# A nanobody against the YTH domain of Drosophila YTH domain-containing protein 1

Target sequence: TRFFLIKSNNSDNVQLSKNKSVWATLPQNDANLNQAFKEARNVLLIFSVNESGKFAGFARMAAPSRRDIPQVAWVLPPSISPKALGGVIELDWICRKELSFNATLHLHNTWNEGKPVKIGRDGQEIEPKIGGELCRLF

Starting nanobody (VHH): EVKLVESGGGLVQPGGSLRLSCAASGFTFSLYTMGWYRQTPGKQRDLVADIDILEVIFYGDSVKGRFTISRDNTKNTVYLQMNSLKPEDTAVYYCAAEDLRTPGYKYWGQGTQVTVSS

Folding the sequences together gives this model.
Amino acid sequence: TRFFLIKSNNSDNVQLSKNKSVWATLPQNDANLNQAFKEARNVLLIFSVNESGKFAGFARMAAPSRRDIPQVAWVLPPSISPKALGGVIELDWICRKELSFNATLHLHNTWNEGKPVKIGRDGQEIEPKIGGELCRLF
Amino acid sequence: EVKLVESGGGLVQPGGSLRLSCAASGFTFSLYTMGWYRQTPGKQRDLVADIDILEVIFYGDSVKGRFTISRDNTKNTVYLQMNSLKPEDTAVYYCAAEDLRTPGYKYWGQGTQVTVSS
């Protein structure tokens, strides 16, 4: 199982994801997630909204991203078309509950220079042992 | 021609504030990840902060909580608000732009000096 941190700049998009069971990210992350899906039995996406101090839940990638279905009505910056996104990533949401970063301070991501697991860019992979422990804390 | 012009650097006392700006031209600004990096002599450029086209932000550990990156796509400008400045923040600050179509390749400005000294 592989684990990836997913960041959003707003809670509305995470809520849309929970309601519609889809996600979309920028093309580089999209390609990276699709590659991980080919190489692993499960790919888990662990969500956080910037500046929230919390993880927002986690979901399993159900399939590689696809471009033959329309994007949902994401909240995007005014100058950004949905066409700037990668494909639609279908998800199975496993946990919709939030988890405070304060409960995760003992977990460090060895794949991100040993930094606390709460720290990372959108698309940061989490070392699988630590990713599994993080998911068990929800 | 891609052009990035930094401004707002200068000399400031510890605890002070500065606001850096980077004016961009020659590309579709809204489709680029914009960032600030800094470099001291003899060291590699270190990421200070970046902000992608979805406005997802990442900060370096040493500046988190003190610096704020933002972008204004209508003015083709990225900003760095620097508060609670420390002598360790002394560096040349560079604006960078990364095109999604050529990941890993960055365009750079010429830099602006920030000096934090009593």
């Amino acid at each position: 199982t592989r684990f990836f941190l997913i960041k959003s700049n707003n809670s509305d998009n995470v809520q849309l994801s929970k309601n519609k069971s889809v996600w979309a990210t920028l093309p580089q992350n999209d390609a990276n997630l699709n590659q991980a899906f080919k190489e692993a039995r499960n790919v888990l996406l662990i969500f956080s909204v910037n500046e929230s101090g919390k993880f927002a839940g986690f979901a399993r990638m159900a399939a590689p991203s696809r471009r033959d279905i329309p994007q949902v009505a994401w909240v995007l910056p005014p100058s950004i078309s949905p066409k700037a996104l990668g494909g639609v990533i279908e998800l199975d949401w496993i946990c919709r509950k939030e988890l405070s970063f304060n409960a995760t301070l003992h977990l460090h991501n060895t794949w991100n220079e040993g930094k606390p697991v709460k720290i990372g860019r959108d698309g940061q992979e989490i070392e699988p042992k630590i990713g599994g422990e993080l998911c068990r804390l929800f | 021609e891609v052009k990035l012009v930094e401004s707002g650097g200068g000399l400031v006392q510890p605890g002070g504030s500065l606001r850096l700006s980077c004016a961009a031209s020659g590309f579709t600004f809204s489709l680029y990840t914009m960032g600030w990096y800094r470099q001291t002599p003899g060291k590699q450029r270190d990421l200070v902060a970046d902000i992608d086209i979805l406005e997802v932000i990442f900060y370096g550990d040493s500046v988190k909580g003190r610096f704020t990156i933002s972008r204004d796509n209508t003015k083709n400008t990225v900003y760095l608000q620097m508060n609670s400045l420390k002598p360790e923040d002394t560096a040349v600050y560079y604006c960078a732009a990364e095109d999604l179509r050529t990941p890993g390749y960055k365009y750079w400005g010429q830099g602006t000096q920030v000096t934090v000294s009593s």

The site on this Drosophila melanogaster YTH domain consisted mostly of loops, and the binder met it chiefly through CDR2. Binder I53 and L54 lay against a hydrophobic patch of target L26, I80 and L85. Binder V56 rested on target strand residues K7 and S8, while binder D50 and F58 engaged target R121. CDR3 reached a target helix at P27 and Q28.

All structures and effects here came from computational prediction, and none was confirmed experimentally. Numbering is sequential along each chain and follows no antibody scheme. Every variant was made from, and compared with, the current lead, meaning the best binder so far.

## CDR2 and the surrounding target loops

The first variant combined I53V, E55G and T102E. Binder I53 had packed against target L26 and I80, and E55 against target P77, while T102 had no steady partner. The prediction was that these edits weakened binding. The nanobody could no longer be placed reliably, so no contacts were available to show which edit was responsible.

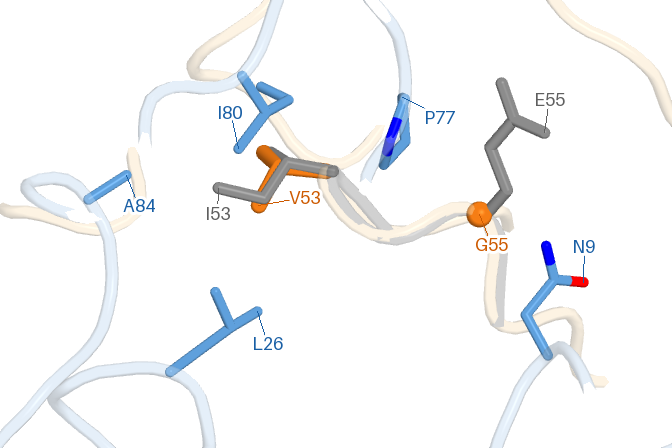
I53V and E55G, with old side chains in gray, new ones in orange, and target residues including L26, P77 and I80 in blue. Each close-up shows one of several predicted models, with close polar atoms joined by dashes; only those that persist from model to model count as bonds in the text.

E55G was next paired with Y105K, removing the side chain beside target P77 and changing a CDR3 residue with no lasting contact. The computed verdict was an equivalent binder. G55 only grazed target N9, binder D52 left target L26, and binder S30 gained a hydrogen bond to target S79. The glutamate seemed dispensable.

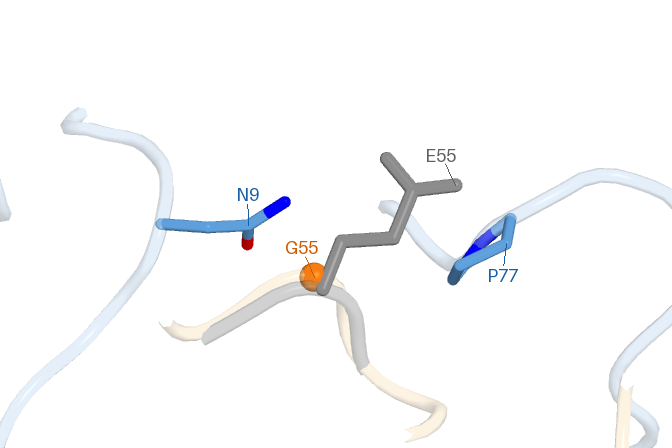
E55G beside target N9 and P77.

Then came F58Y and R101Y. Binder F58 had lain against target G120 and R121, whereas R101 had no regular partner. Together they made little difference to predicted binding. Y58 kept the ring packing and hydrogen-bonded to target K115, and Y101 reached target P27, though binder V56 lost target K7. Both tyrosines apparently fitted without a net benefit.

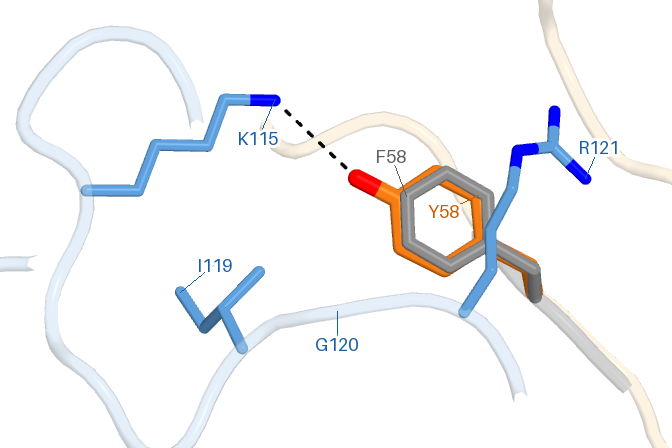
F58Y with target K115, I119, G120 and R121.

S30M and I57H changed residues that had only brushed the target, S30 at target S79 and I80, and I57 at target N50. With both made, modelled binding stayed put. M30 packed against target S79, and H57 hydrogen-bonded to target N50 and touched target E51. Binder V56 lost target K7 and S8, which may have offset those gains.

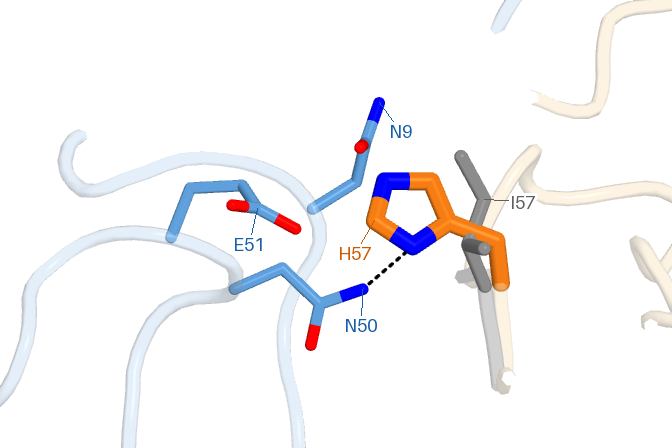
I57H near target N9, N50 and E51.

I57P and L100V altered the light contact with target N50 and the leucine resting on target P27. Computed binding afterwards was about unchanged. P57 skimmed target N9 and N50, V100 had no steady contact, and binder E55 gained a backbone hydrogen bond to target N9. Neither original side chain appeared essential.

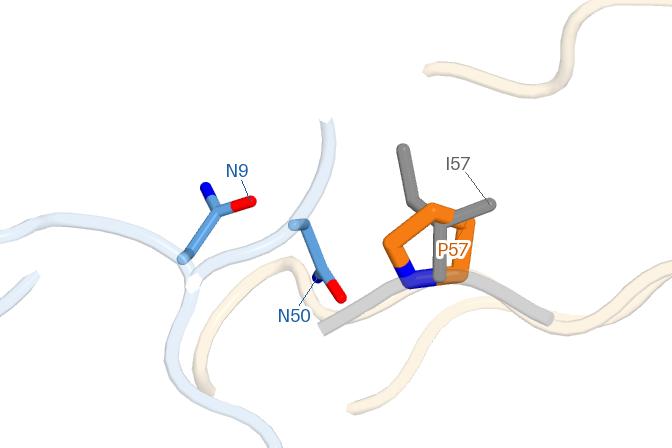
I57P beside target N9 and N50.

## The hydrophobic patch and the target strand

I53V and V56A trimmed the side chain on target L26 and I80 along with the one on target K7 and S8. The expectation from modelling was much weaker binding, and no dependable pose emerged. Removing nonpolar surface from both places may have left CDR2 too little to pack with, although their separate costs were unknown.

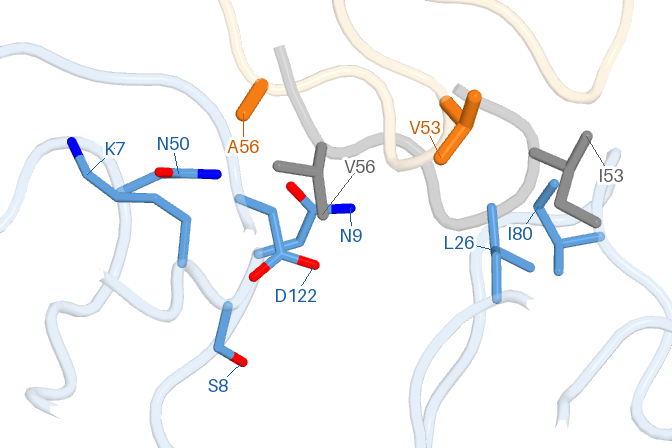
V56A and I53V with target K7, S8, L26 and I80.

The next variant carried D52E and L54V. Binder D52 had touched target L26 close to the like charge of target D122. L54 had packed against target L26 and L85 and made a backbone hydrogen bond to target N9. The predicted verdict was a severely impaired binder, with its placement uncertain. A shorter, β-branched valine might have underfilled the patch, or the longer acid might have approached target D122.

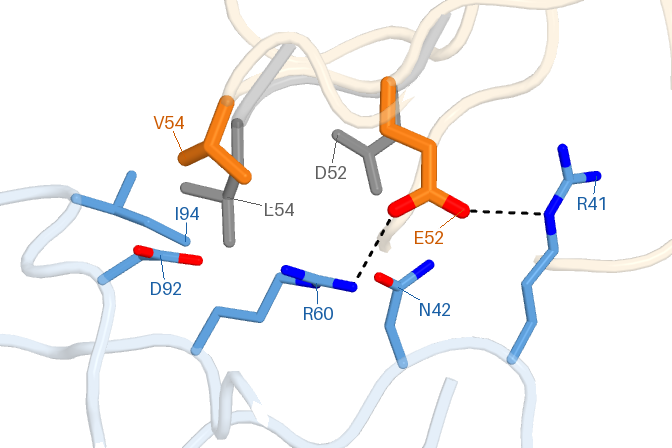
L54V and D52E, with the old binder laid onto the new pose near target R41, N42 and R60.

E55D and V56I shortened the acid on target P77 and enlarged the valine on target K7 and S8. They did not appreciably change predicted binding. Both new residues kept those contacts, and I56 also reached target D122, while framework N73 lost its hydrogen bond to target S79. There seemed to be room for an extra carbon at position 56.

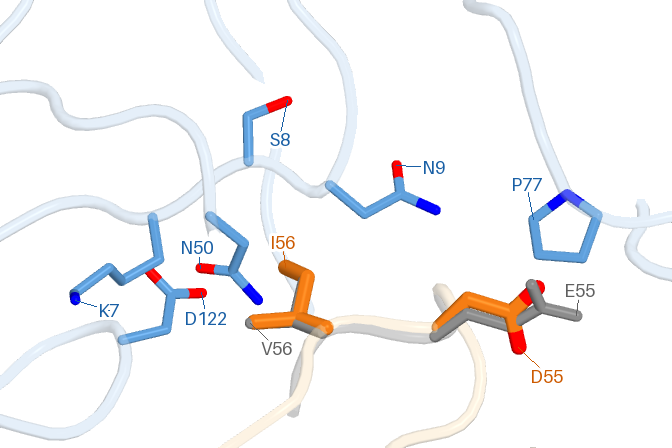
V56I and E55D among target K7, S8, P77 and D122.

V56T and P103T replaced the valine on target K7 and S8 and the proline on target Q28. With these made, modelled binding went down. T56 held only target K7, and T103 had no stable partner. New packing elsewhere, including binder R101 on target P27, apparently could not compensate, and either edit could have caused the decline.

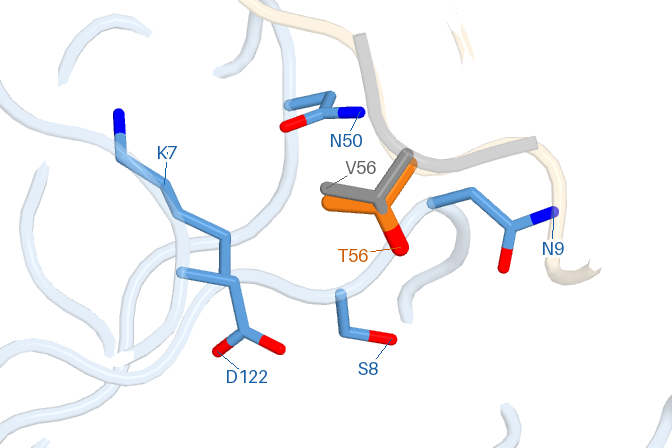
V56T near target K7, S8 and N9.

I53V was then combined with F58Y, changing the residues on target L26 and I80 and on target G120 and R121, respectively. Predicted binding afterwards was much the same. V53 kept both partners, and Y58 added target I119 and a hydrogen bond to target K115. Valine could evidently serve here, perhaps with the tyrosine covering a small cost.

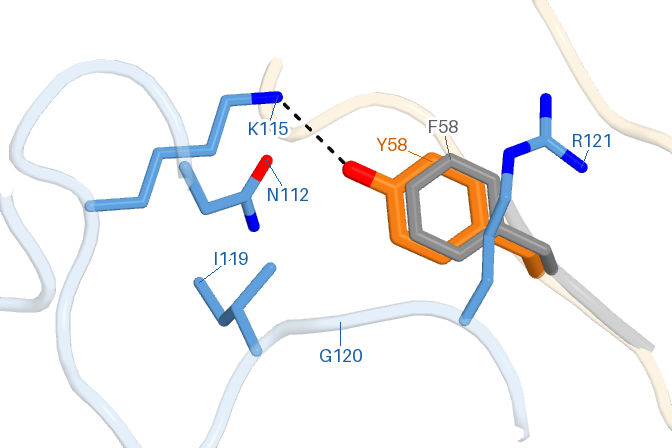
F58Y with target K115, I119, G120 and R121.

## The CDR2 flank and the target helix

Y32F and I57T changed a CDR1 tyrosine with no steady contact and the isoleucine that grazed target N50. The prediction was slightly stronger binding, and this variant replaced the starting design as the current lead. F32 remained unengaged, while T57 hydrogen-bonded to target N50 through backbone and side chain. A small hydroxyl residue plausibly suited that polar edge, though it was not tested alone.

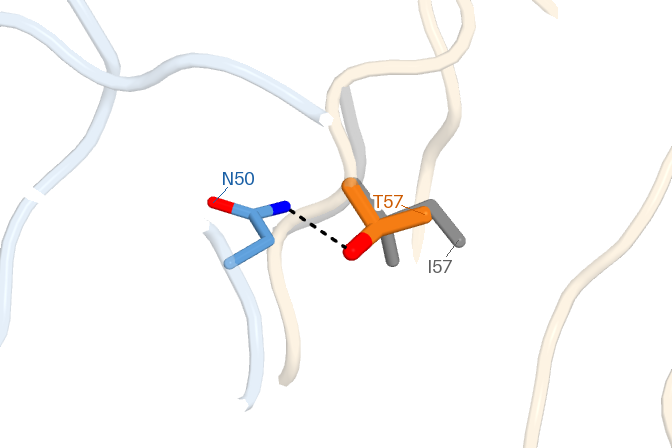
I57T beside target N50.

D52M and V56W replaced the aspartate near target L26 and D122 and the valine on target K7 and S8. The computed verdict was a far poorer binder, with no trustworthy pose. Tryptophan may have been too bulky against the strand, and the aspartate may have mattered despite its acidic neighbour.

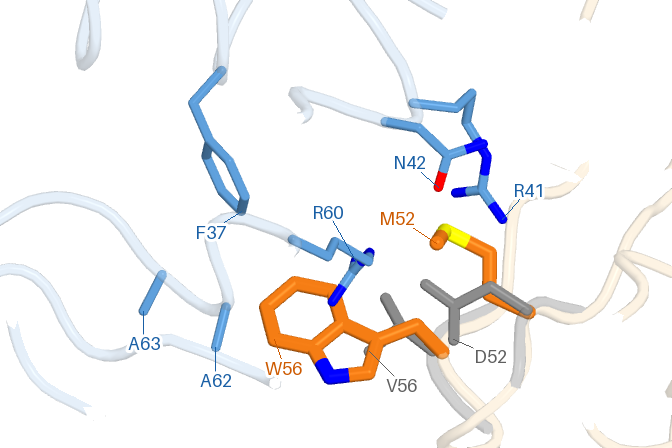
V56W and D52M, with the old binder laid onto the new pose near target F37, R41 and R60.

In CDR3 came L100I and R101Y. In the current lead, L100 only brushed target L26, and R101 had no consistent partner. The pair helped predicted binding, and both edits were carried forward. I100 and Y101 each packed against target P27, whose ring offers a good surface for aliphatic and aromatic groups. R101Y had brought no net gain alongside F58Y, so the benefit may have depended on I100 or the updated background.

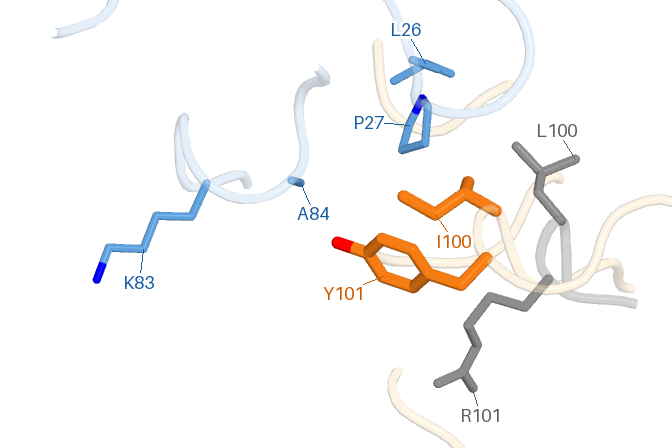
L100I and R101Y with target L26, P27, K83 and A84.

E55G, F58Y and T102R changed the glutamate on target P77, the ring on target G120 and R121, and an unengaged threonine. With all three made, modelled binding went up, giving a new current lead. Y58 again hydrogen-bonded to target K115 and added target I119. G55 lightly touched target N9 and N50, R102 found no steady partner, and binder T57 lost its backbone bond to target N50. The tyrosine offered the most visible explanation, but earlier variants containing it had been neutral, so the contacts did not fully account for the gain.

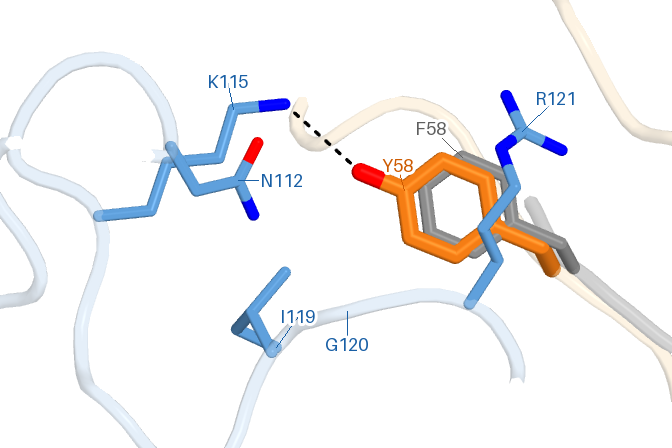
F58Y among target N112, K115, I119, G120 and R121.

## Around target N9 and the centre of CDR2

G55L and V56Q replaced the glycine near target N9 and N50 and the valine now packed against target K7, S8 and N9. Computed binding afterwards was essentially unchanged, and the current lead stood. L55 touched target P77 and made a backbone hydrogen bond to target N9. Q56 hydrogen-bonded to target N50 and the backbone of target K7, but binder T57 lost its own bond to N50, suggesting a trade of polar contacts.

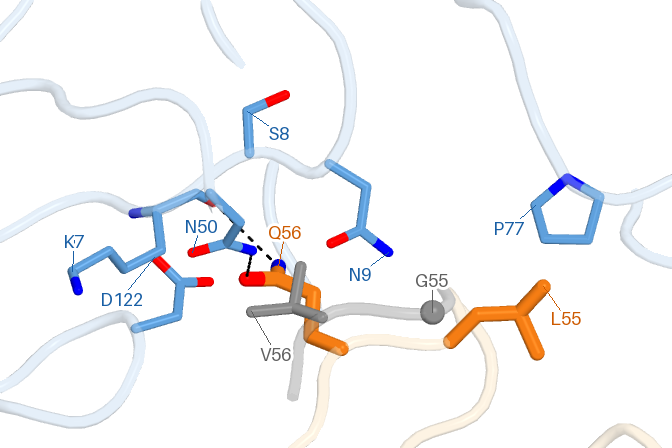
V56Q and G55L with target K7, N9, N50 and P77.

L54N and P103S put polar residues in place of the leucine on target L26, L85 and N9 and the proline on target Q28. The prediction was a large loss of binding, and the pose became unreliable. Asparagine is close to leucine in size, but its amide would be costly to bury against target leucines. Losing the proline may also have loosened CDR3.

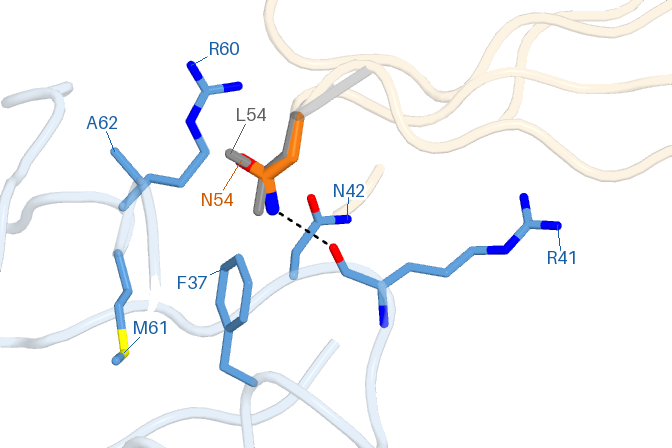
L54N, with the old binder laid onto the new pose near target F37, R41 and R60.

D50E and L54Y lengthened the acid that formed a salt bridge with target R121 and enlarged the leucine on target L26 and L85. The modelled verdict was a greatly impaired binder that could not be positioned with confidence. Tyrosine may have overfilled the patch, or glutamate may have upset the geometry of the salt bridge.

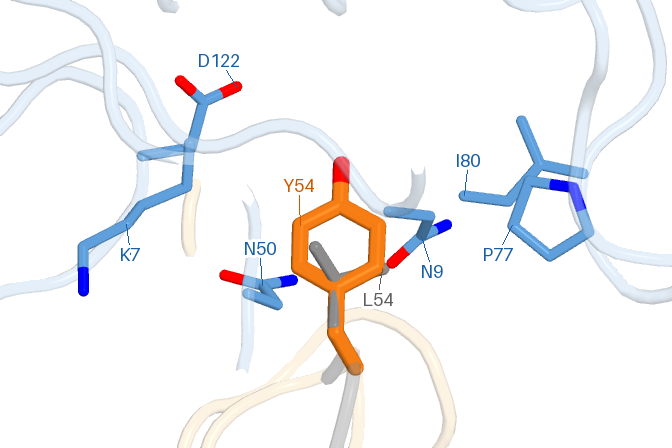
L54Y, with the old binder laid onto the new pose near target N9, P77 and I80.

## The polar edge and the nonpolar contacts

T57I and Y58F restored two starting residues. Binder T57 had hydrogen-bonded to target N50 and E51, and Y58 to target K115 while packing along target I119 to R121. The reversal probably hurt predicted binding, and it was not kept. I57 made only a backbone bond to target N50, and F58 touched only target G120 and R121. The hydroxyls may therefore have been useful, though contacts elsewhere also slipped, including binder I53 on target I80.

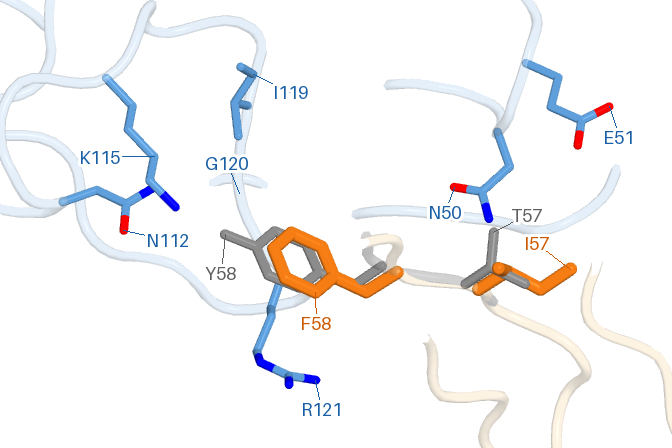
Y58F and T57I with target N50, E51, K115 and R121.

I53V and Y101F trimmed the isoleucine on target L26 and I80 and the tyrosine on target P27. With both made, computed binding fell sharply. F101 still met target P27, but V53 lost target I80. Hydrogen bonds from binder L54, Y58 and N73 to target N9, K115 and S79 also disappeared, while N73 turned to the backbone of target P78. This suggested a shift across the interface. Since I53V had once been tolerated, it could not take the blame alone.

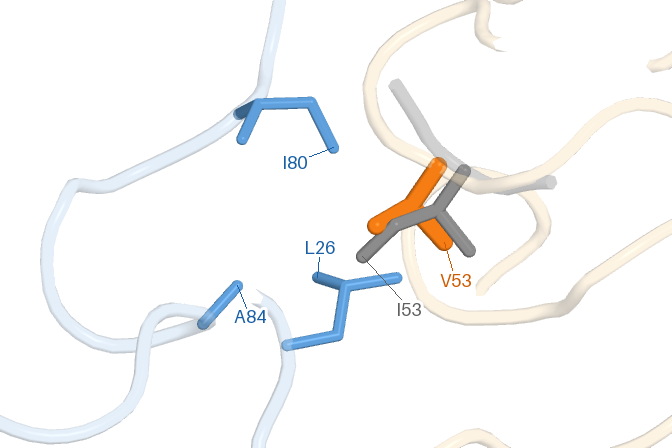
I53V beside target L26, I80 and A84.

## The whole interface

The best design carried Y32F, E55G, I57T, F58Y, L100I, R101Y and T102R. It was predicted to bind far better than the start, with a confidently modelled interface.

Final nanobody: EVKLVESGGGLVQPGGSLRLSCAASGFTFSLFTMGWYRQTPGKQRDLVADIDILGVTYYGDSVKGRFTISRDNTKNTVYLQMNSLKPEDTAVYYCAAEDIYRPGYKYWGQGTQVTVSS

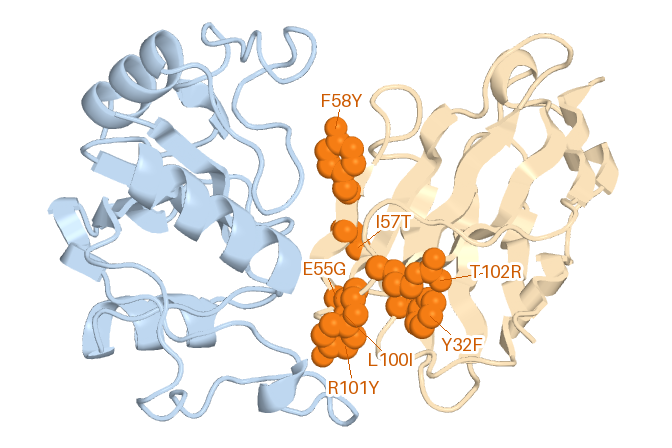
The final complex, with the target pale blue, the binder pale orange, and side chains that differ from the start as orange spheres.

The predictions favored an aliphatic centre in CDR2, with I53 and L54 on the hydrophobic patch around target L26 and a medium-sized residue at binder position 56. Valine served there, and variants with isoleucine or glutamine held level. The best design also kept D50 paired with target R121, D52 against target L26, and framework D61 and N73 on target K115 and S79.

Around that centre, the predictions favored T57 for hydrogen bonds to target N50 and E51, and Y58 for ring packing and a bond to target K115. In CDR3 they favored I100 together with Y101, whose ring lay on target P27, and P103 on target Q28. Binder position 55 accepted very different side chains.

They disfavored combinations that replaced L54, D50, D52 or P103, or made position 56 very small or very bulky, and most that shortened I53. Because edits always came in groups, these preferences remain inferences. Added contacts often left predicted binding unchanged, so each is best weighed against what the rest of the interface gives up.